# Redesigning a minibinder for a Capnocytophaga Knr4/Smi1-like protein

The target was a Knr4/Smi1-like domain-containing protein from Capnocytophaga, possibly a single domain of it. The site spanned strands, loops and helical residues.

Target sequence: MNTHFLKEIENKLNITFPESYKKLMSEFESFCVLEYREKEIDIRNINRLSSSIDTKSGLQEWQYLQQWTQDNTHKQPKPELVKRNDSSETLPRERVANGFLFADGSDGVRLYFDIQDNMSVWEYWLDEGSVGKIANSFDELLSKSEIVEQE

The 64-residue binder approached it with two helices.

Starting binder sequence: QLPLTFEEELSLAEVERLRAMLEEIAAQPATAGTEERYERVLRVYERKRDRFEKAVAKRQARAQ

Predicted starting complex, target first:
């Protein structure tokens, strides 16, 4: 069981991960695939979360949205607001950037915990640059999912 | 043609790790347990490989 990394993040950010997430992360090492509303979600393992995102930033893969919202290769000025795909509202870019990325969905979708919204589960659509809330908690996400592959 | 992005490099490394896992399982004595594990890992390997290839192809198509 290799949960020391998550505890380090809890201390660093002064947060508490959902207990169901910590339990799930203790139950696999290589892969965990959920099926949620007929779509597959790949929960990132500890190796992936802790991997460096590049050689310069000092960021790890769980901080991916911090780098992605600052993408300098194709977009010059970064909007201070991020569009929602589930309402007419927007979110501050910083709130999205500080999200904890924990999983990958299909078609360039990333799943993250929104720390400012009590670790609710959100999706970031990389191609659209938009976000949406898909579950109020990791418990809700799990209750509506099936674990289809786990190792 | 285009070099991989950092995320694509990590995704490729994950695909290669799964392939290495398949090779490790295949080197063990064949039992119902190792064969079931092999099939499970193979399904995930193929899915991640296909996602990786699709993502790279999509990015390359956009760059032309």
């Amino acid at each position: 069981m290799n949960t020391h990394f998550l505890k380090e993040i809890e201390n660093k950010l002064n947060i508490t991960f959902p207990e169901s997430y910590k339990k799930l992360m203790s139950e696999f090492e290589s892969f965990c695939v959920l099926e949620y509303r007929e779509k597959e979600i790949d929960i990132r393992n500890i190796n992936r979360l802790s991997s460096s995102i590049d050689t310069k930033s000092g960021l790890q893969e769980w901080q991916y949205l911090q780098q992605w919202t600052q993408d300098n290769t194709h977009k010059q000025p970064k909007p201070e607001l991020v569009k929602r795909n589930d309402s007419s509202e927007t979110l501050p870019r910083e709130r999205v950037a500080n999200g904890f990325l924990f999983a990958d969905g299909s078609d360039g979708v990333r799943l993250y915990f929104d720390i400012q919204d009590n670790m609710s589960v959100w999706e970031y659509w990389l191609d659209e640059g938009s976000v949406g809330k898909i579950a109020n908690s990791f418990d809700e996400l799990l209750s509506k999912s099936e674990i289809v592959e786990q190792e | 043609q285009l070099p991989l992005t950092f995320e694509e490099e990590l995704s490729l490394a994950e695909v290669e790790r799964l392939r290495a896992m398949l090779e490790e399982i295949a080197a063990q004595p064949a039992t119902a347990g190792t064969e079931e594990r092999y099939e499970r890992v193979l399904r995930v390997y193929e899915r991640k490989r296909d996602r990786f290839e699709k993502a790279v192809a999509k990015r390359q198509a956009r760059a032309q």

All structures and binding outcomes here were predicted by modelling, not measured. Each design was made from, and compared with, the best so far: the working design. Mutations always refer to the binder.

## Design 1: L10W, R40I, R51L

L10W, R40I and R51L underperformed in silico, with no reliable pose. Binder L10, on helix 1, had packed against target E61. On helix 2, R40 had formed a salt bridge with target E151, and R51 with target D42. Hydrophobic replacements could not supply those charge pairs.

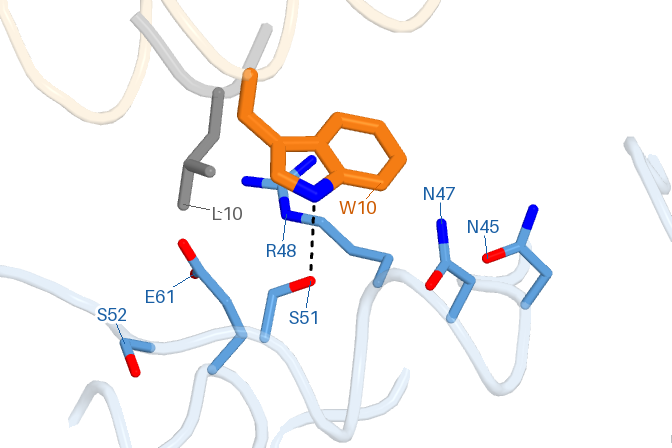
L10W near target R48, S51 and E61, with the old side chain gray, the new one orange and target residues blue. Here and below, any dashes link polar atoms that lie close in one sampled model; the text counts only contacts that most of the models share.

## Design 2: R40F, V41A, R43Y

R40F, V41A and R43Y scored far below the working design. Binder R40 and V41 had rested on target F31, while R43 paired with target E149. Less charge and a smaller side chain at 41 may explain why placement became uncertain.

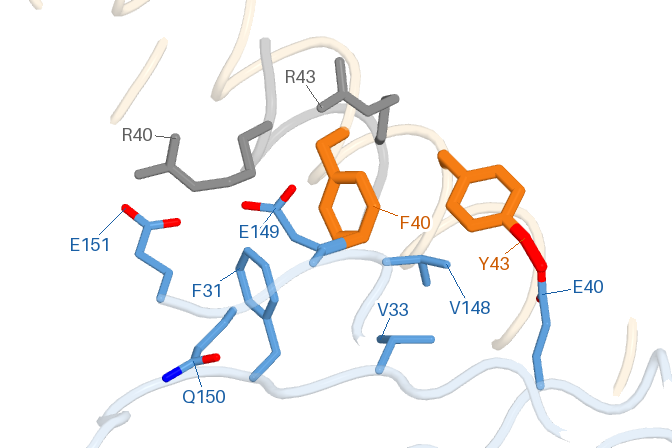
R40F and R43Y near target F31, E149 and E151.

## Design 3: L18K, R43K, R51K

The calculation strongly disfavored L18K, R43K and R51K, finding no dependable pose. The arginine swaps preserved charge, whereas L18K put a charge where helix 1 had packed on target F31. That made it a plausible, unproven cause.

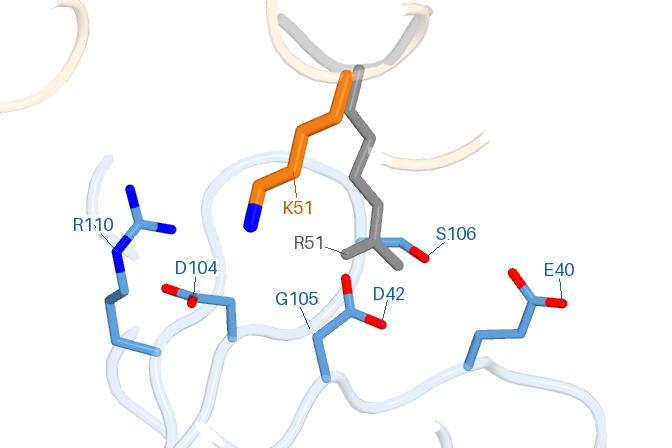
R51K, overlaid on the earlier pose, near target E40 and D42.

## Design 4: R40G, V44R, R51Q

R40G, V44R and R51Q ranked far lower, and the binder's position was unresolved. Binder V44 had fitted against target F31 and E149, where arginine may have been too bulky. The other mutations removed the charges facing target E151 and D42.

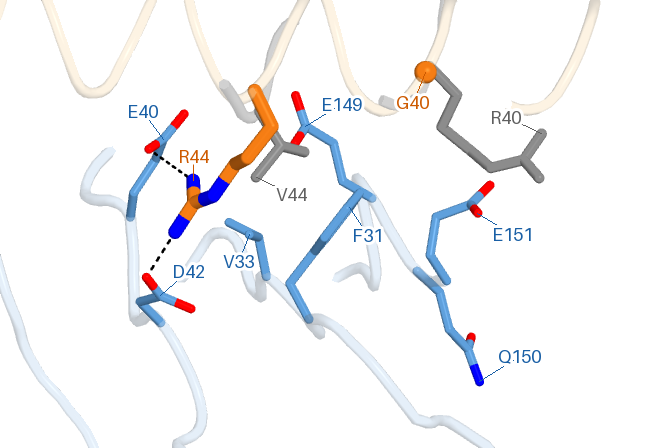
V44R and R40G near target F31, E149 and E151.

## Design 5: E14R, R40V, R62I

E14R, R40V and R62I underperformed heavily in silico. The original residues had paired with target R48, E151 and D127, respectively. E14R could also have introduced repulsion, although no trustworthy pose emerged to show it.

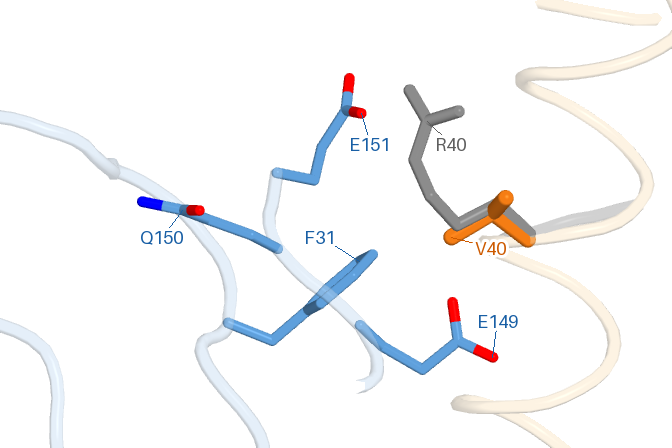
R40V, overlaid on the earlier pose, near target F31 and E151.

## Design 6: R37N, R40S, R51Y

With R37N, R40S and R51Y, the design scored far below the working design and lacked a credible pose. Binder R37 and R40 had shared target E151, and R51 had engaged target D42. The replacements could hydrogen-bond but could not balance those acids.

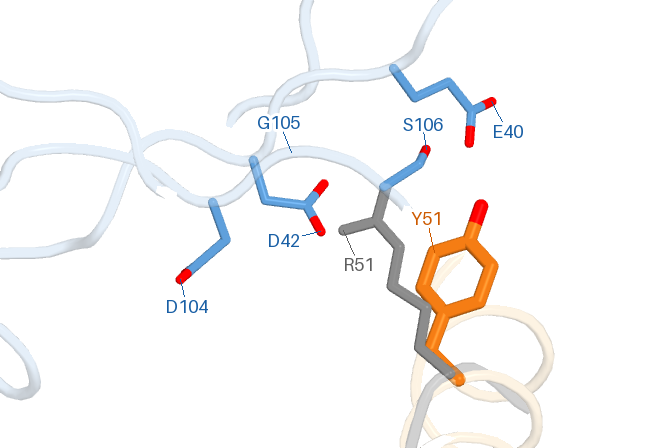
R51Y, overlaid on the earlier pose, near target E40 and D42.

## Design 7: R43Q, R47Q, K48L

R43Q, R47Q and K48L were disfavored by the calculation. These helix 2 residues had formed salt bridges with target E149, E40 and D42, respectively. Neutralizing them together probably contributed to the uncertain placement.

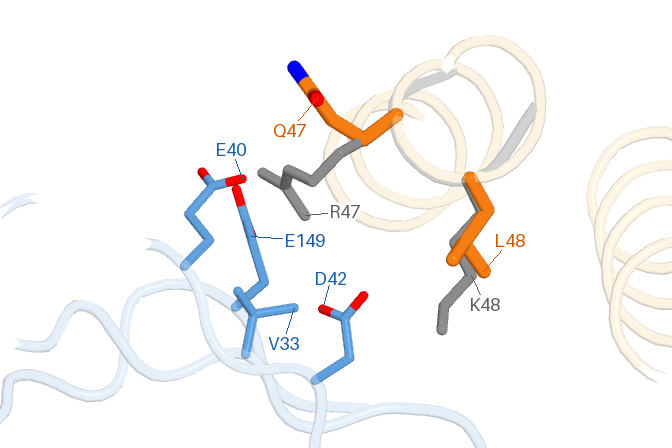
R47Q and K48L, overlaid on the earlier pose, near target E40 and D42.

## Design 8: L10A, D50E, R62A

L10A, D50E and R62A ranked about level, so the starting binder remained the working design. Binder A10 only grazed target R48 and E61, position 50 made no lasting contact either way, and A62 gave up the bridge to target D127. Neither original contact appeared essential.

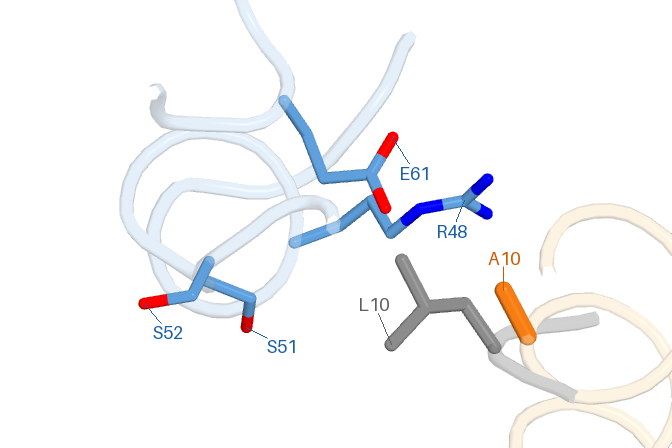
L10A near target R48 and E61.

## Design 9: E7R, R47K, K48E

E7R, R47K and K48E ranked far lower, without a reliable pose. Binder E7 had bridged target R44 and R110 and hydrogen-bonded to target Y64, while K48 had paired with target D42. Both charge reversals probably turned attraction into repulsion; R47K kept its charge.

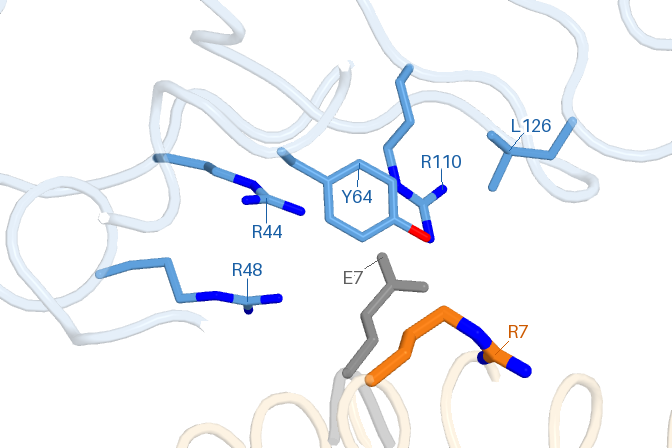
E7R, overlaid on the earlier pose, near target R44, Y64 and R110.

## Design 10: M21D, R37P, R51F

The calculation heavily disfavored M21D, R37P and R51F, leaving the pose unsettled. Binder M21 had brushed target S30 and E151, so aspartate risked repelling the latter. The other mutations removed partners for target E151 and D42, and proline may have distorted helix 2.

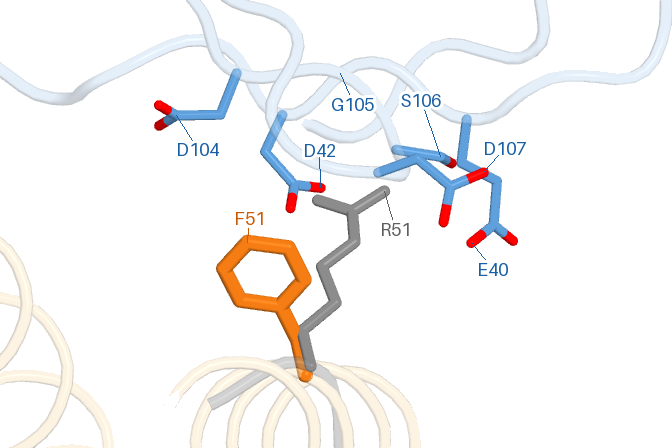
R51F, overlaid on the earlier pose, near target D42 and S106.

## Design 11: F6H, S11D, A55K

F6H, S11D and A55K far outperformed the working design in silico and were carried forward. Binder H6 kept phenylalanine's packing on target I53 and D54, adding a hydrogen bond to the target S52 backbone that phenylalanine's ring could not make. Binder S11 had scarcely reached target R48; D11 formed a salt bridge with it, as binder E14 lost its own.

Binder R17 also gained a hydrogen bond and packing with target S30. K55, replacing an alanine without steady contacts, sat near the like-charged target R110. The new polar contacts probably helped, but no mutation was isolated.

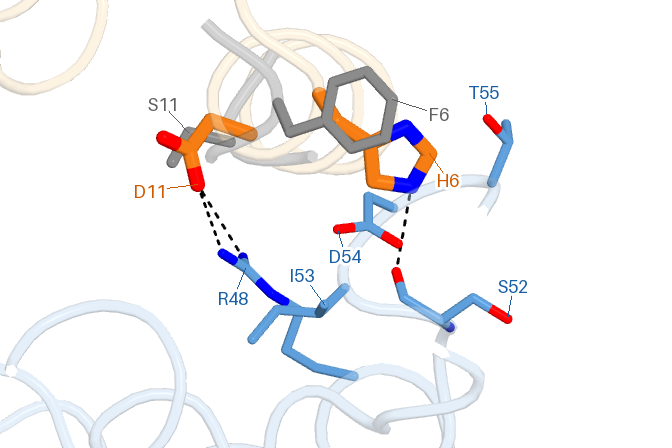
F6H and S11D near target R48, S52, I53 and D54.

## Design 12: H6N, R43H, V44A

H6N, R43H and V44A scored on a par with the working design and were not kept. Binder N6 retained the loop packing and hydrogen-bonded to the target I53 backbone instead of S52. H43 lost the bridge to target E149, and A44 packed only on target F31. A regained bridge from binder E14 to target R48 may have compensated.

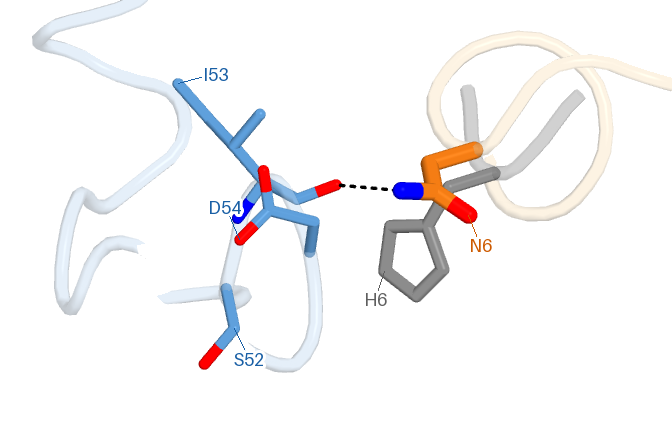
H6N near target S52, I53 and D54.

## Design 13: R37V, R47W, K55E

R37V, R47W and K55E ranked lower. Binder V37 lost the bridge to target E151. W47 traded its bridge to target E40 for broader packing, including target V33 and V148, and E55 paired with target R110. These gains apparently did not offset the losses, which included binder R40's packing on target F31.

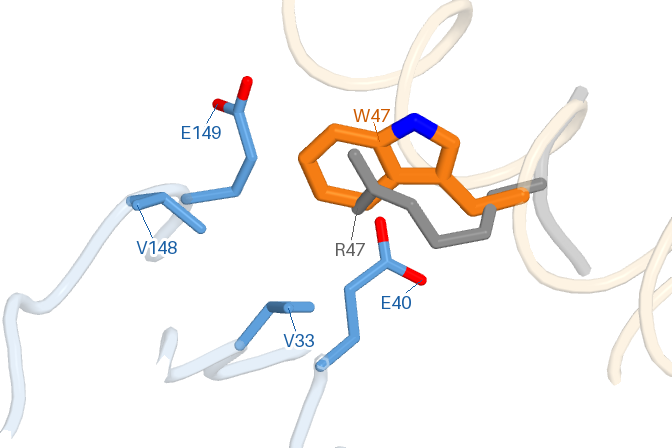
R47W near target V33, E40, V148 and E149.

## Design 14: R17Q, R40K, R47G

The calculation rated R17Q, R40K and R47G about even, leaving the working design unchanged. Binder Q17 left target S30, K40 retained only packing on target E149, and G47 lost target E40. Compensation may have come from binder R51, which now bridged target E40, and binder E14, which rejoined target R48.

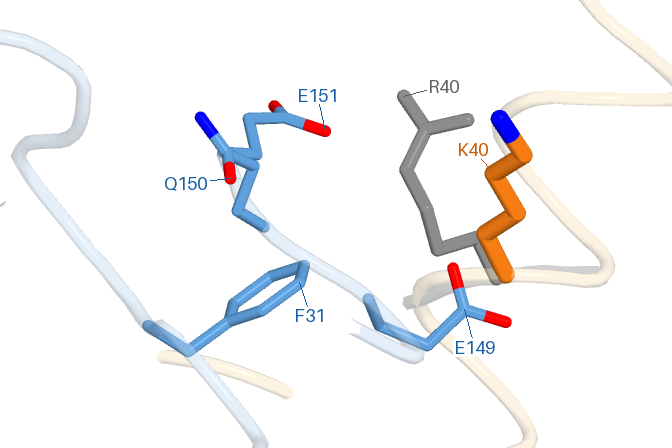
R40K near target F31, E149 and E151.

## Design 15: L10V, R43V, R51K

L10V, R43V and R51K scored far below the working design. The shorter binder V10 kept target R48 but lost target S51 and E61. V43 packed on target E149 without a charge pair, and K51 switched from target D42 to E40. Binder E7 also lost its bridges to target R44 and R48. Since alanine had been tolerated at 10, size alone was an unlikely explanation.

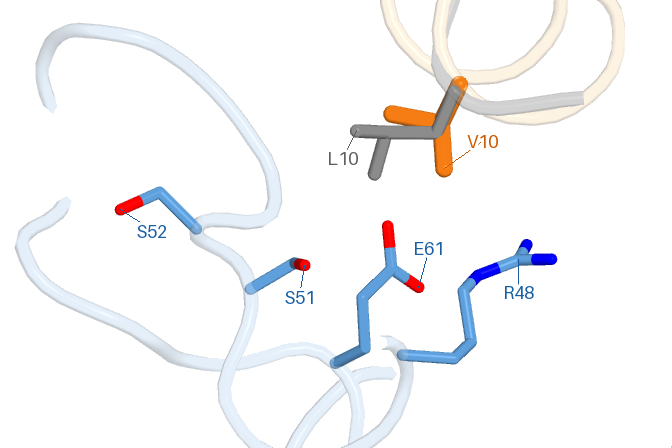
L10V near target R48, S51 and E61.

## Design 16: E7Y, R40Y, R51Q

E7Y, R40Y and R51Q underperformed by a wide margin in silico. Binder E7 had paired with target R44, R48 and R110, while binder R40 and R51 held target E151 and D42. Removing charges from both helices plausibly explained the absence of a dependable pose.

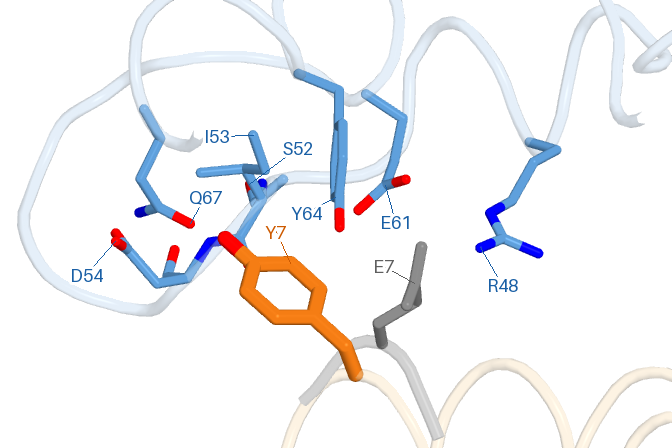
E7Y, overlaid on the earlier pose, near target R48, E61 and Y64.

## Design 17: D11N, R37Y, V41I

D11N, R37Y and V41I were strongly disfavored by the calculation, with no trustworthy placement. The first two removed charges paired with target R48 and E151. Isoleucine at 41 may also have crowded target F31, where valine had fitted.

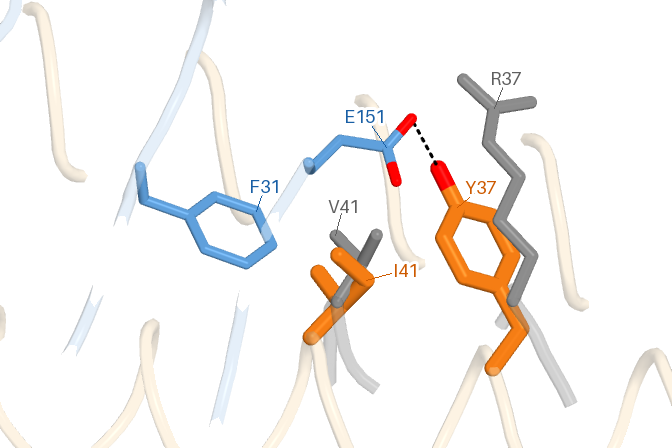
R37Y and V41I near target F31 and E151.

## Design 18: K48L, R51K, R62A

K48L, R51K and R62A ranked higher and became the working design. Binder K51 kept the bridge to target D42 and added a hydrogen bond to the target G105 backbone. Position 48 only skimmed target D42 before and after. A62 lost target D127, and binder R47 lost its bridge to target E40. The new hydrogen bond may have helped, but R51K had also appeared in designs 3 and 15, so any benefit depended on context.

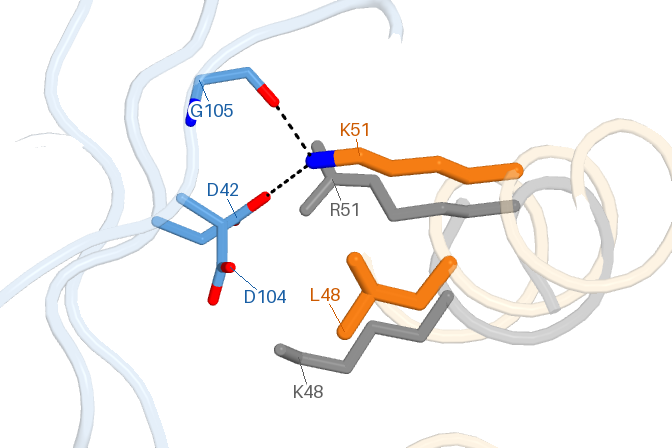
R51K and K48L near target D42, D104 and G105.

## The resulting binder

Design 18 was the overall best. Carrying F6H, S11D, K48L, R51K, A55K and R62A, it ranked far above the start, with a confidently predicted interface.

Final binder sequence: QLPLTHEEELDLAEVERLRAMLEEIAAQPATAGTEERYERVLRVYERLRDKFEKKVAKRQAAAQ

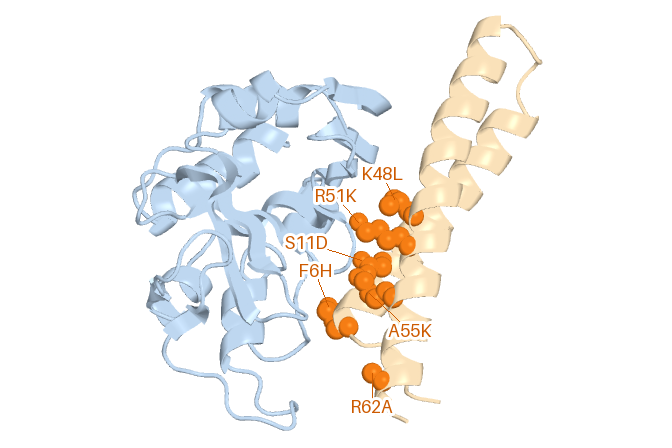
The final complex, with the target pale blue, the binder pale orange and side chains differing from the start as orange spheres.

## What the target asked of a binder

On helix 1, the predictions favored acids at binder 7 and 11, facing target R44, R110 and R48. Position 6 suited histidine or asparagine, which could both pack and hydrogen-bond to the loop around target I53. Target F31 was covered by hydrophobic binder L18, V41 and V44.

On helix 2, the predictions favored positive side chains at binder 37 and 40, near target E151, and at 51, beside target D42. Binder R43, R47, K54 and K58 added salt bridges, although 43 and 47 sometimes tolerated replacement, and charge at 48 and 62 proved dispensable in the final model.

The calculation disfavored every design that replaced binder E7 or R37, or put an uncharged residue at 40 or 51. Those mutations always came with others, but the pattern argued against trading complementary charges for hydrophobic bulk.